# A nanobody against the YokE-like PH domain-containing protein of Erysipelothrix

The surface this nanobody covers on the YokE-like PH domain-containing protein of Erysipelothrix is made mostly of loops, together with the start of the chain and parts of several strands. It mixes greasy side chains with threonines and lysines. All structures here are generated by a model, and the effects on binding are predicted from those interfaces rather than measured.

Target sequence: MKLKLDKQYLTELMQTYGTPGVESHAIYAVQQKAFTVTMSPKILILEPNVIVILSLHPFSLKVNSVETYRLDGNTQVIAKRGILFYKLKLKVNGKKVFKANVNKTVMGLNDIQKPGIQALLKY

Starting nanobody: QVQLVESGGGLVQAGGSLRLSCAASGRISSNYVMGWFRRAPGKEREFVATIYWGSPETFYTDSVKGRFTISRDHAKNTVSLQMNSLRPEDTAVYYCAALRYNYFGGSLFEIDYWGQGTRVTVSA

The two are predicted to dock like this:
């Protein structure tokens, strides 16, 4: 029974949804839907020119949807440091298209999460 | 501390129905998720259905959508699973569980409490 992400599954997701042959990083993030207590788990695949956002089912961990954002001159990646999270926003043409909290640590996955945060901050 | 006690399991013919009930012996916080998991012979425990304690949102594994319905009753402090159109592959021990979202750790959810389980056998 899997209610936790592990390195094998993250690798499979990066291979399935990432660009072949491109250096990439993964980060775990959580989005709270408006007007509910529901937390929406996300995996972001960070590539030099693309961010892929996977929305996961919170209990099966299956990918429910995929969003892809090209990082060109019209896209801003904004990450503000908070106490327990980085507050991430993506803007395209000045419009907010995505926001989530990026956990500073992820138990059992810090060797993926911490380098991924450094990659996020370099955009 | 919460204890979870399942009831309602049994032997039923394929196509039949059963209703499982889970009684909790303590306060359940509104940010908990209550749910049902099952373990078939020789298999790992798998997610079946969940419901937020503090909101009406529900989730189901694909194989039970349209056949199973999870519900909660705050007054009775219970969670129920109505199982219709039962199939032999639904044969398993069904466990009630209480899950907490882990805002500060690395897991999506942690299971704080498990019930002892109730056996469901669906005959062909």
């Amino acid at each position: 029974m899997k209610l936790k992400l592990d390195k094998q599954y993250l690798t499979e997701l990066m291979q399935t949804y990432g660009t072949p042959g491109v250096e990439s990083h993964a980060i775990y993030a959580v989005q709270q839907k408006a007007f509910t207590v529901t937390m929406s788990p996300k995996i972001l695949i960070l590539e030099p020119n693309v961010i892929v956002i996977l929305s996961l089912h919170p209990f099966s961990l299956k990918v429910n949807s995929v969003e892809t954002y090209r990082l060109d001159g019209n896209t801003q990646v904004i990450a503000k440091r908070g106490i327990l999270f980085y507050k991430l926003k993506l803007k395209v043409n000045g419009k907010k298209v995505f926001k989530a909290n990026v956990n500073k640590t992820v138990m059992g996955l810090n060797d993926i999460q911490k380098p991924g945060i450094q990659a996020l901050l370099k955009y | 501390q919460v204890q979870l006690v399942e009831s309602g399991g049994g032997l039923v013919q394929a196509g039949g129905s059963l209703r499982l009930s889970c009684a909790a012996s303590g306060r359940i916080s509104s940010n908990y998720v209550m749910g049902w998991f099952r373990r078939a012979p020789g298999k790992e425990r798998e997610f079946v259905a969940t419901i937020y304690w503090g909101s009406p949102e529900t989730f189901y594994t694909d194989s039970v959508k349209g056949r199973f319905t999870i519900s909660r009753d705050h007054a009775k402090n219970t969670v129920s699973l109505q199982m219709n159109s039962l199939r032999p592959e639904d044969t398993a021990v069904y466990y009630c569980a209480a899950l907490r979202y882990n805002y500060f750790g690395g897991s999506l959810f942690e299971i704080d409490y498990w019930g002892q389980g109730t056996r469901v056998t669906v005959s062909a």

Residues are numbered sequentially along each chain, and CDR1, CDR2 and CDR3 are the nanobody's variable loops. Each candidate is made from and compared with the baseline, the best design so far.

## CDR2 and CDR3 across the target's loops

The first candidate changes binder Tyr52 to Phe in CDR2, with Gly106 to Glu and Leu108 to Arg in CDR3. Predicted affinity falls, and the starting design remains the baseline. There, Tyr52 lies against target Val37 and Thr38, Gly106 grazes target Val106 and Met107, and Leu108 rests on target Pro41. The mutant cannot be placed reliably. Two new charges near greasy residues may be costly, but no contacts confirm this.

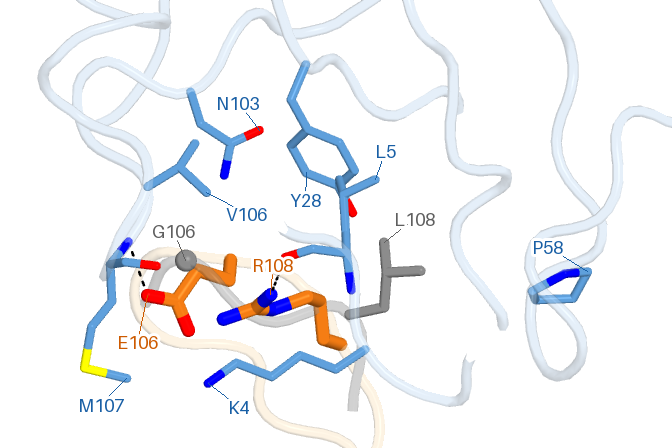
Binder Leu108 to Arg and Gly106 to Glu, with old side chains gray, new ones orange, and target residues including Leu5, Tyr28 and Met107 blue. These views use one predicted model apiece and draw its polar contacts as dashes; the text goes by what most predictions agree on, which may be fewer bonds.

Binder Ser55 to His in CDR2 comes with Gly105 to Ser and Phe109 to Trp in CDR3, and predicted affinity rises. His55 leans on target Val37, which serine only brushes, and Ser105 meets target Met107. Trp109 keeps the contact with target Phe59 and adds a hydrogen bond to the backbone of target Pro58, using a ring NH that phenylalanine lacks. Any of the three could contribute, and all enter the baseline.

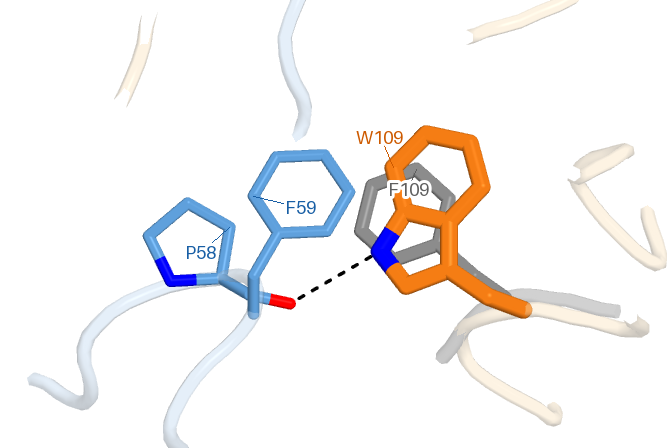
Binder Phe109 to Trp beside target Pro58 and Phe59.

Mutating the binder's own Phe59 to Tyr, in CDR2, decreases predicted affinity. The ring still covers target His57, Pro58 and Phe59 but leaves target Thr38. Nearby, binder Tyr52 and Glu57 lose hydrogen bonds to target Thr38 and Thr36, respectively. The added hydroxyl finds no partner and may shift how CDR2 sits, so phenylalanine stays.

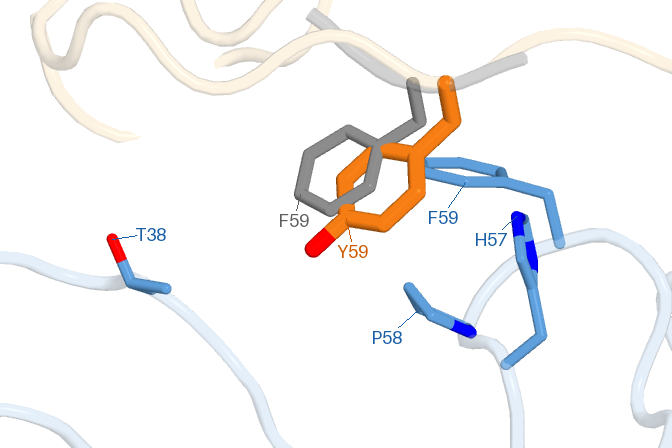
Binder Phe59 to Tyr with target Thr38, His57, Pro58 and Phe59.

With binder Ser107 to Glu in CDR3, predicted affinity falls. Serine already touches target Lys4, and glutamate adds a salt bridge to it, while new backbone hydrogen bonds link CDR3 to target Leu5 and Met107. However, binder Tyr52 and Glu57 lose hydrogen bonds to target Thr38, and binder Leu99 leaves target Phe59. A salt bridge must repay the cost of stripping water from both charges, so the gains may not cover these losses. The mutation is dropped.

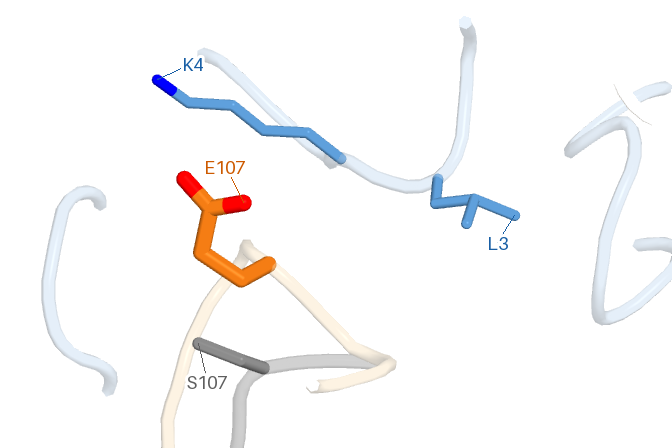
Binder Ser107 to Glu near target Leu3 and Lys4, with the old binder laid onto the new pose.

Pairing binder Tyr101 to Ile with Ser105 to Tyr, both in CDR3, leaves predicted affinity about the same. Isoleucine gives up the aromatic ring's contact with target Met39, while Tyr105 touches target Met107 just as serine does. The two effects may be small or may cancel, and the baseline is unchanged.

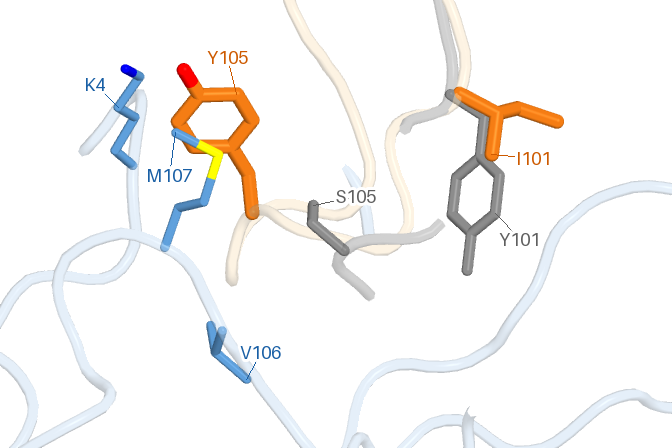
Binder Ser105 to Tyr and Tyr101 to Ile with target Lys4, Val106 and Met107, the old binder overlaid on the new pose.

## Around target Phe59

In CDR2, binder Thr50 to Tyr is combined with Tyr52 to Phe. Predicted affinity falls sharply, and neither is kept. In the baseline, Thr50 sits against target Phe59, and Tyr52 hydrogen-bonds to target Thr38. The mutant has no dependable bound structure, but a large ring at 50 could crowd the target's phenylalanine, and Phe52 has no hydroxyl to offer.

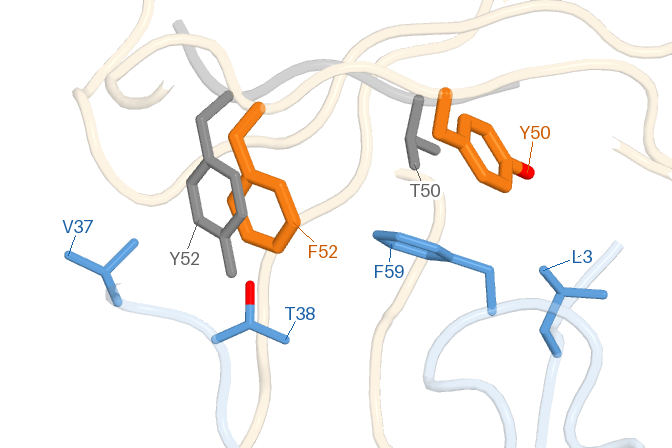
Binder Tyr52 to Phe and Thr50 to Tyr with target Val37, Thr38 and Phe59.

Binder Thr50 to Met, Gly106 to Phe and Trp109 to Tyr together bring a large decrease in predicted affinity. They replace side chains that touch target Phe59, remove tryptophan's hydrogen bond to the backbone of target Pro58, and enlarge a glycine whose backbone bonds to target Tyr28. Crowding is plausible, though the modelled placement is too uncertain to show it. The baseline stands.

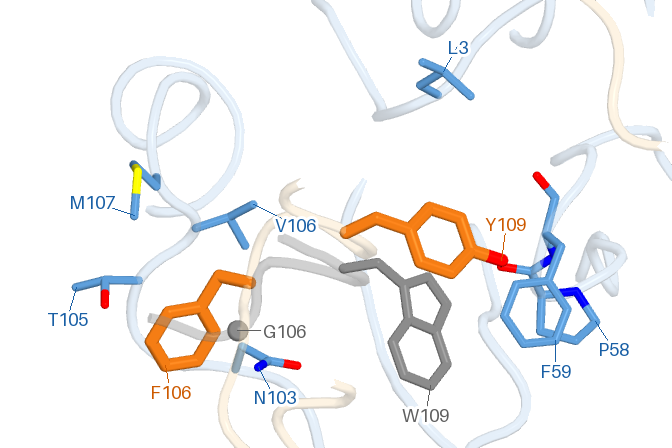
Binder Gly106 to Phe and Trp109 to Tyr with target Pro58, Phe59, Val106 and Met107.

The next candidate carries binder Phe59 to Thr, Leu99 to Phe and Ser107 to Val. Predicted affinity falls steeply, so it is set aside. Binder Phe59 normally spans target Thr38, His57, Pro58 and Phe59, while in CDR3 Leu99 touches target Phe59 and Ser107 touches target Lys4. Threonine probably cannot replace that broad ring, but without a trustworthy complex the cause remains open.

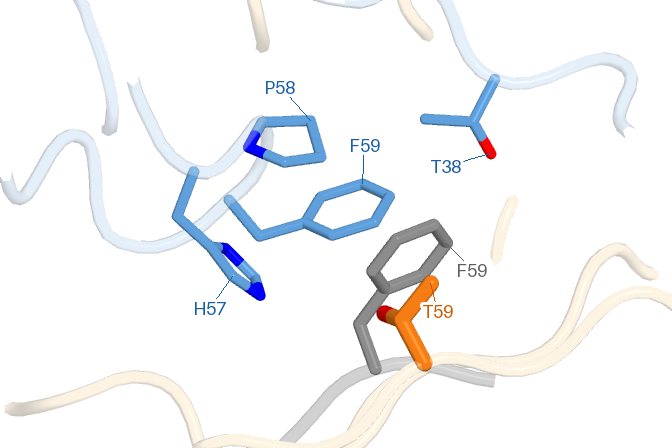
Binder Phe59 to Thr with target Thr38, His57, Pro58 and Phe59.

## CDR3 near target Leu5 and Tyr28, and the rings of CDR2

When binder Tyr52 to Ser joins Gly106 to Lys and Leu108 to Ile, predicted affinity decreases. Ser52 still hydrogen-bonds to target Thr38 but loses the ring's packing there and against target Val37. Lys106 trades a backbone bond with target Tyr28 for one with target Met107, and Ile108 exchanges target Pro41 for Leu5. The missing aromatic surface may outweigh the new contacts. None of the three is retained.

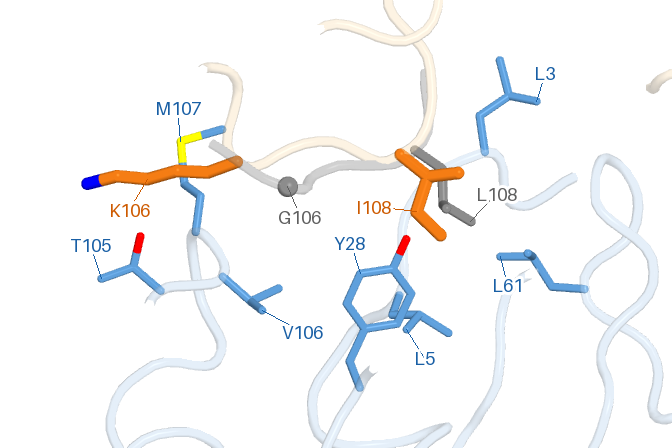
Binder Leu108 to Ile and Gly106 to Lys among target Leu5, Tyr28, Leu61 and Met107.

Binder Tyr101 to Phe and Gly106 to Ala are made together, and predicted affinity increases. Phe101 keeps target Met39 and also reaches target Val30, both suitable neighbours for a nonpolar ring. Ala106 nestles against target Leu5 and Gly108, and its backbone hydrogen-bonds to those of target Leu5 and Met107. Elsewhere, binder Glu57 gains a salt bridge with target Lys33, although some other CDR2 contacts lapse. Alanine is less flexible than glycine and may steady the loop, but the credit belongs to the pair, which joins the baseline.

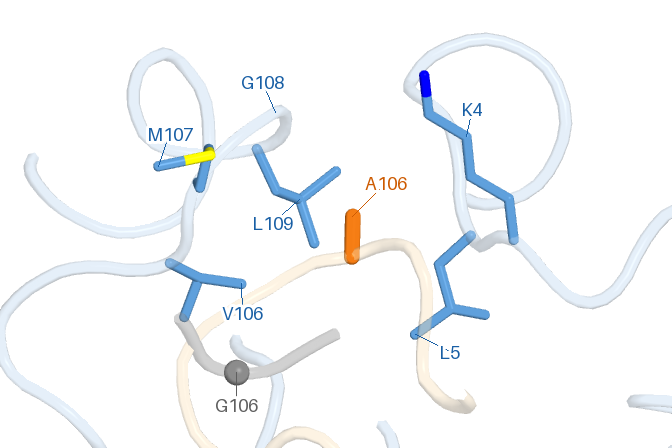
Binder Gly106 to Ala with target Leu5, Met107, Gly108 and Leu109, the old binder superimposed on the new pose.

Changing binder Phe59 to Gln makes predicted affinity fall sharply. Glutamine still reaches target Pro58 and Phe59 but loses target His57. Binder Val33 also parts from target Phe59, and the salt bridge to target Lys33 disappears. Taken with the tyrosine and threonine candidates, this suggests that the site prefers a flat, wholly nonpolar ring. Phenylalanine remains.

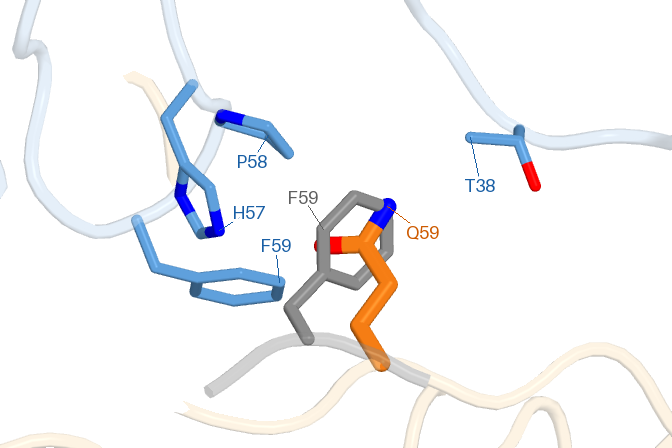
Binder Phe59 to Gln beside target Thr38, His57, Pro58 and Phe59.

Binder Leu108 to Tyr, on its own, greatly decreases predicted affinity and is discarded. Leucine fits among target Leu5, Tyr28 and Pro41, with its backbone hydrogen-bonded to that of target Leu3. Tyrosine loses all of this and lies against target Lys4 instead. Its long, hydroxyl-tipped side chain seems poorly suited to this hydrophobic patch.

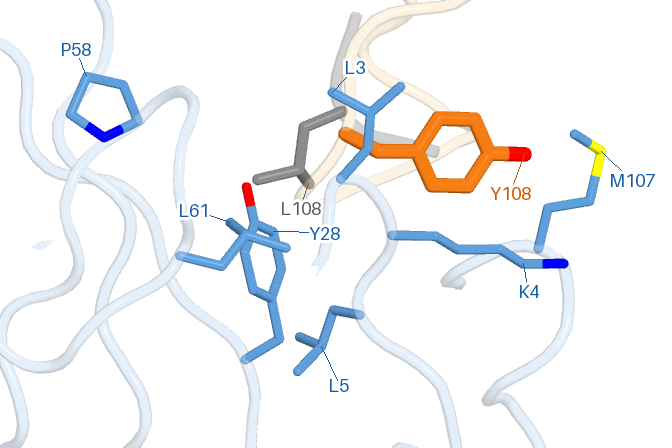
Binder Leu108 to Tyr with target Leu3, Lys4, Leu5 and Tyr28.

For binder Tyr52 to Glu with Leu108 to Phe, predicted affinity falls. Phe108 preserves leucine's contacts and adds target Leu61, so a ring as such can fit. Glu52 hydrogen-bonds along target Thr36, Val37 and Thr38, but binder Glu57 loses its hold on Thr38. Placing a second negative charge there may cost more than the new bonds return, though the two mutations cannot be separated. Neither is carried forward.

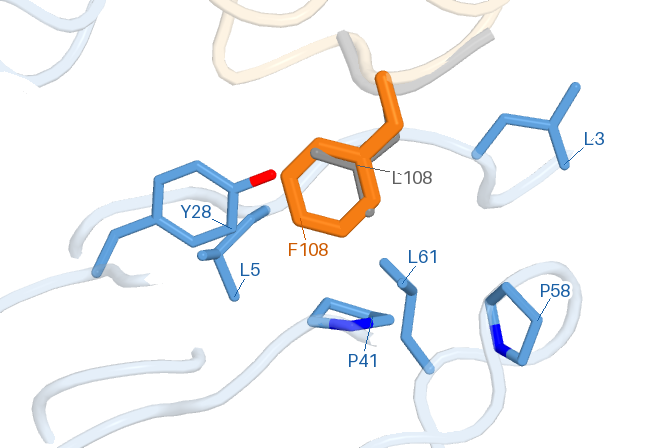
Binder Leu108 to Phe among target Leu5, Tyr28, Pro41 and Leu61.

## The CDR2 turn and the neighbouring loops

With binder Gly54 to Ser in CDR2, predicted affinity rises, and this becomes the baseline. Glycine has no lasting contact with the target, and serine only skims target Val37. In the framework, binder Phe47 picks up target Met1 as binder Trp114 releases it. These contacts do not explain the gain; a less flexible turn is one possibility.

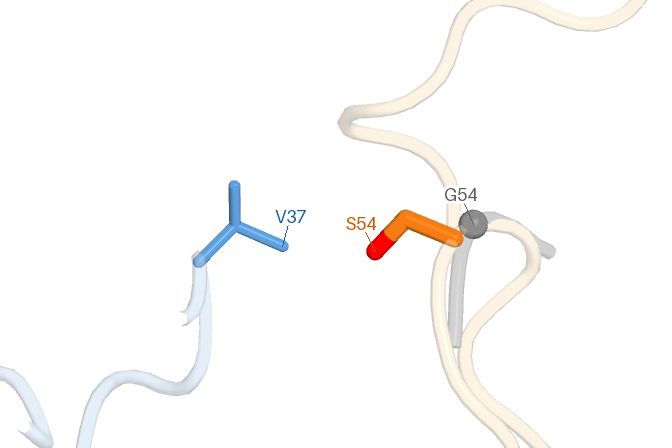
Binder Gly54 to Ser near target Val37.

Another candidate combines binder Glu57 to Lys in CDR2 with Tyr103 to Leu and Trp109 to Tyr in CDR3. Predicted affinity decreases greatly. Reversing the charge at 57 removes the salt bridge with target Lys33 and the hydrogen bond to target Thr38. Leu103 contacts target Phe85 instead of Met39, and Tyr109 stays on target Phe59 without bonding to the backbone of target Pro58. The lost polar contacts probably contribute, and the baseline is retained.

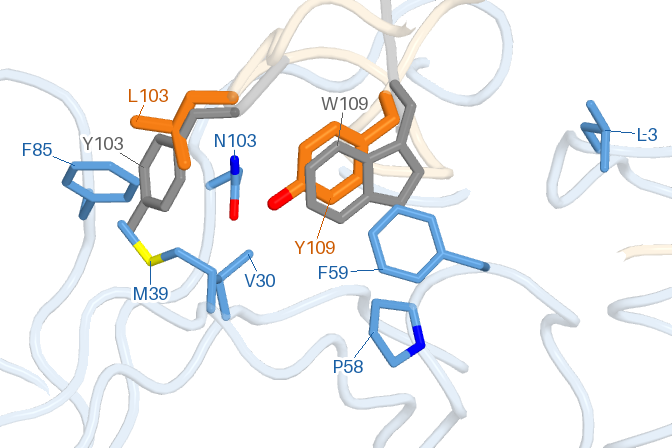
Binder Tyr103 to Leu and Trp109 to Tyr with target Met39, Pro58, Phe59 and Phe85.

Within CDR3, binder Leu99 to Thr accompanies Ala106 to Met, and predicted affinity falls steeply. In this baseline Leu99 only brushes target Phe59, whereas Ala106 is tucked against target Leu5, Gly108 and Leu109. Methionine might pry the paired backbones apart, but the mutant yields no reliable arrangement in which to check this. Both mutations are dropped.

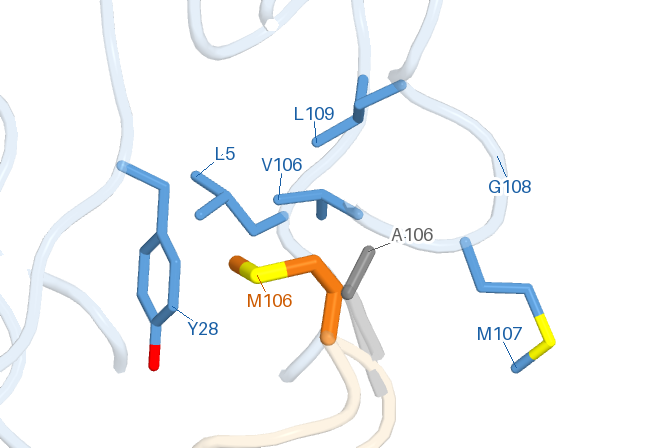
Binder Ala106 to Met with target Leu5, Tyr28, Met107, Gly108 and Leu109.

Binder His55 to Ser, Ser105 to Gly and Ala106 to Gly restore three starting residues. The result is a large fall in predicted affinity, so the baseline holds. Ser55 loses histidine's contact with target Thr36 and its hydrogen bond to target Thr38, while position 105 makes only glancing contact either way. Gly106 keeps the backbone bonds but no longer presses against target Leu5, Gly108 and Leu109. The side chains at 55 and 106 therefore look like the likelier contributors.

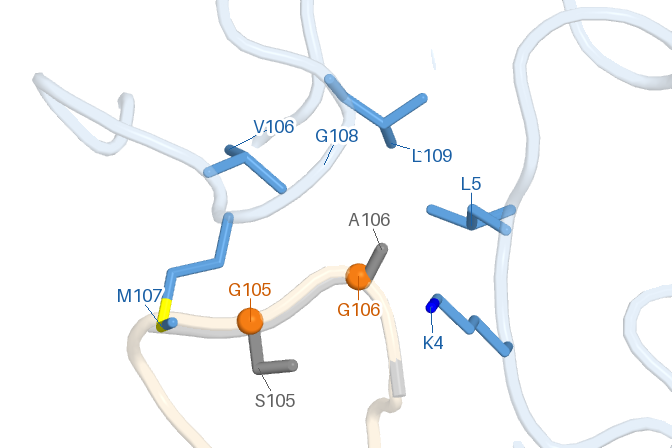
Binder Ala106 to Gly and Ser105 to Gly near target Leu5, Val106, Met107, Gly108 and Leu109.

In CDR1, binder Val33 to Tyr sharply decreases predicted affinity. Valine sits against target Phe59, but tyrosine leaves it and only grazes target Val37 and Met39. Binder Tyr52 loses its hydrogen bond to the backbone of target Met39, and framework contacts with target Met1 and Leu3 also go. The ring appears too large for valine's place and may shift the whole nanobody. Valine stays.

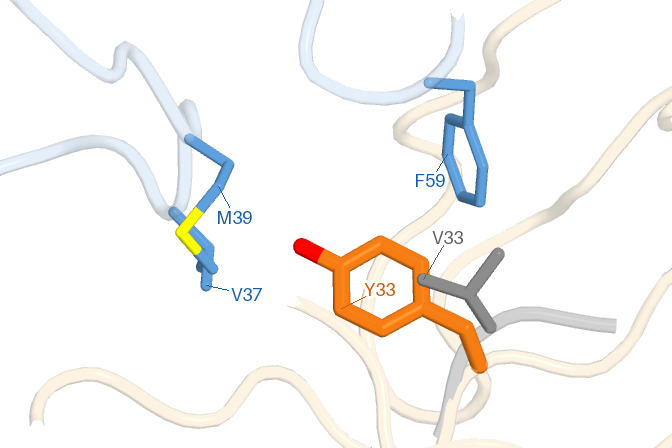
Binder Val33 to Tyr with target Val37, Met39 and Phe59.

## The whole interface

The best design is the baseline set by Gly54 to Ser, which also carries Ser55 to His, Tyr101 to Phe, Gly105 to Ser, Gly106 to Ala and Phe109 to Trp. Its predicted affinity is far higher than that of the starting nanobody, and its interface is modelled with confidence.

Final nanobody: QVQLVESGGGLVQAGGSLRLSCAASGRISSNYVMGWFRRAPGKEREFVATIYWSHPETFYTDSVKGRFTISRDHAKNTVSLQMNSLRPEDTAVYYCAALRFNYFSASLWEIDYWGQGTRVTVSA

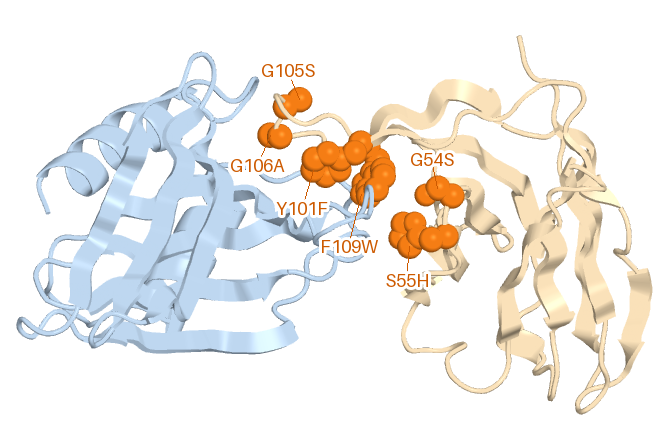
The whole final complex, with the target pale blue, the binder pale orange and the side chains that differ from the start as orange spheres.

The predictions favor a binder that surrounds target Phe59, using compact Val33 and Thr50 alongside aromatic Phe47, Phe59 and Trp109, the last also bonding to the target's backbone. In CDR3, they favor a nonpolar ring at 101 for target Val30 and Met39, alanine at 106 where the backbones pair, and leucine at 108 against target Tyr28 and Pro41. In CDR2, they favor serine at 54, with Tyr52, His55 and Glu57 supplying packing and hydrogen bonds around target Thr38 and a negative charge for target Lys33.

The clearest changes to avoid, each tested alone, are tyrosine at binder position 33 or 108, tyrosine or glutamine at 59, and glutamate at 107. Larger side chains at 50 or 106 and a positive charge at 57 also look unfavorable, although that evidence, like the support for His55, Phe101, Ala106 and Trp109, comes from combined mutations. Overall, the predictions favor modest changes that add contact while preserving the hydrophobic fit.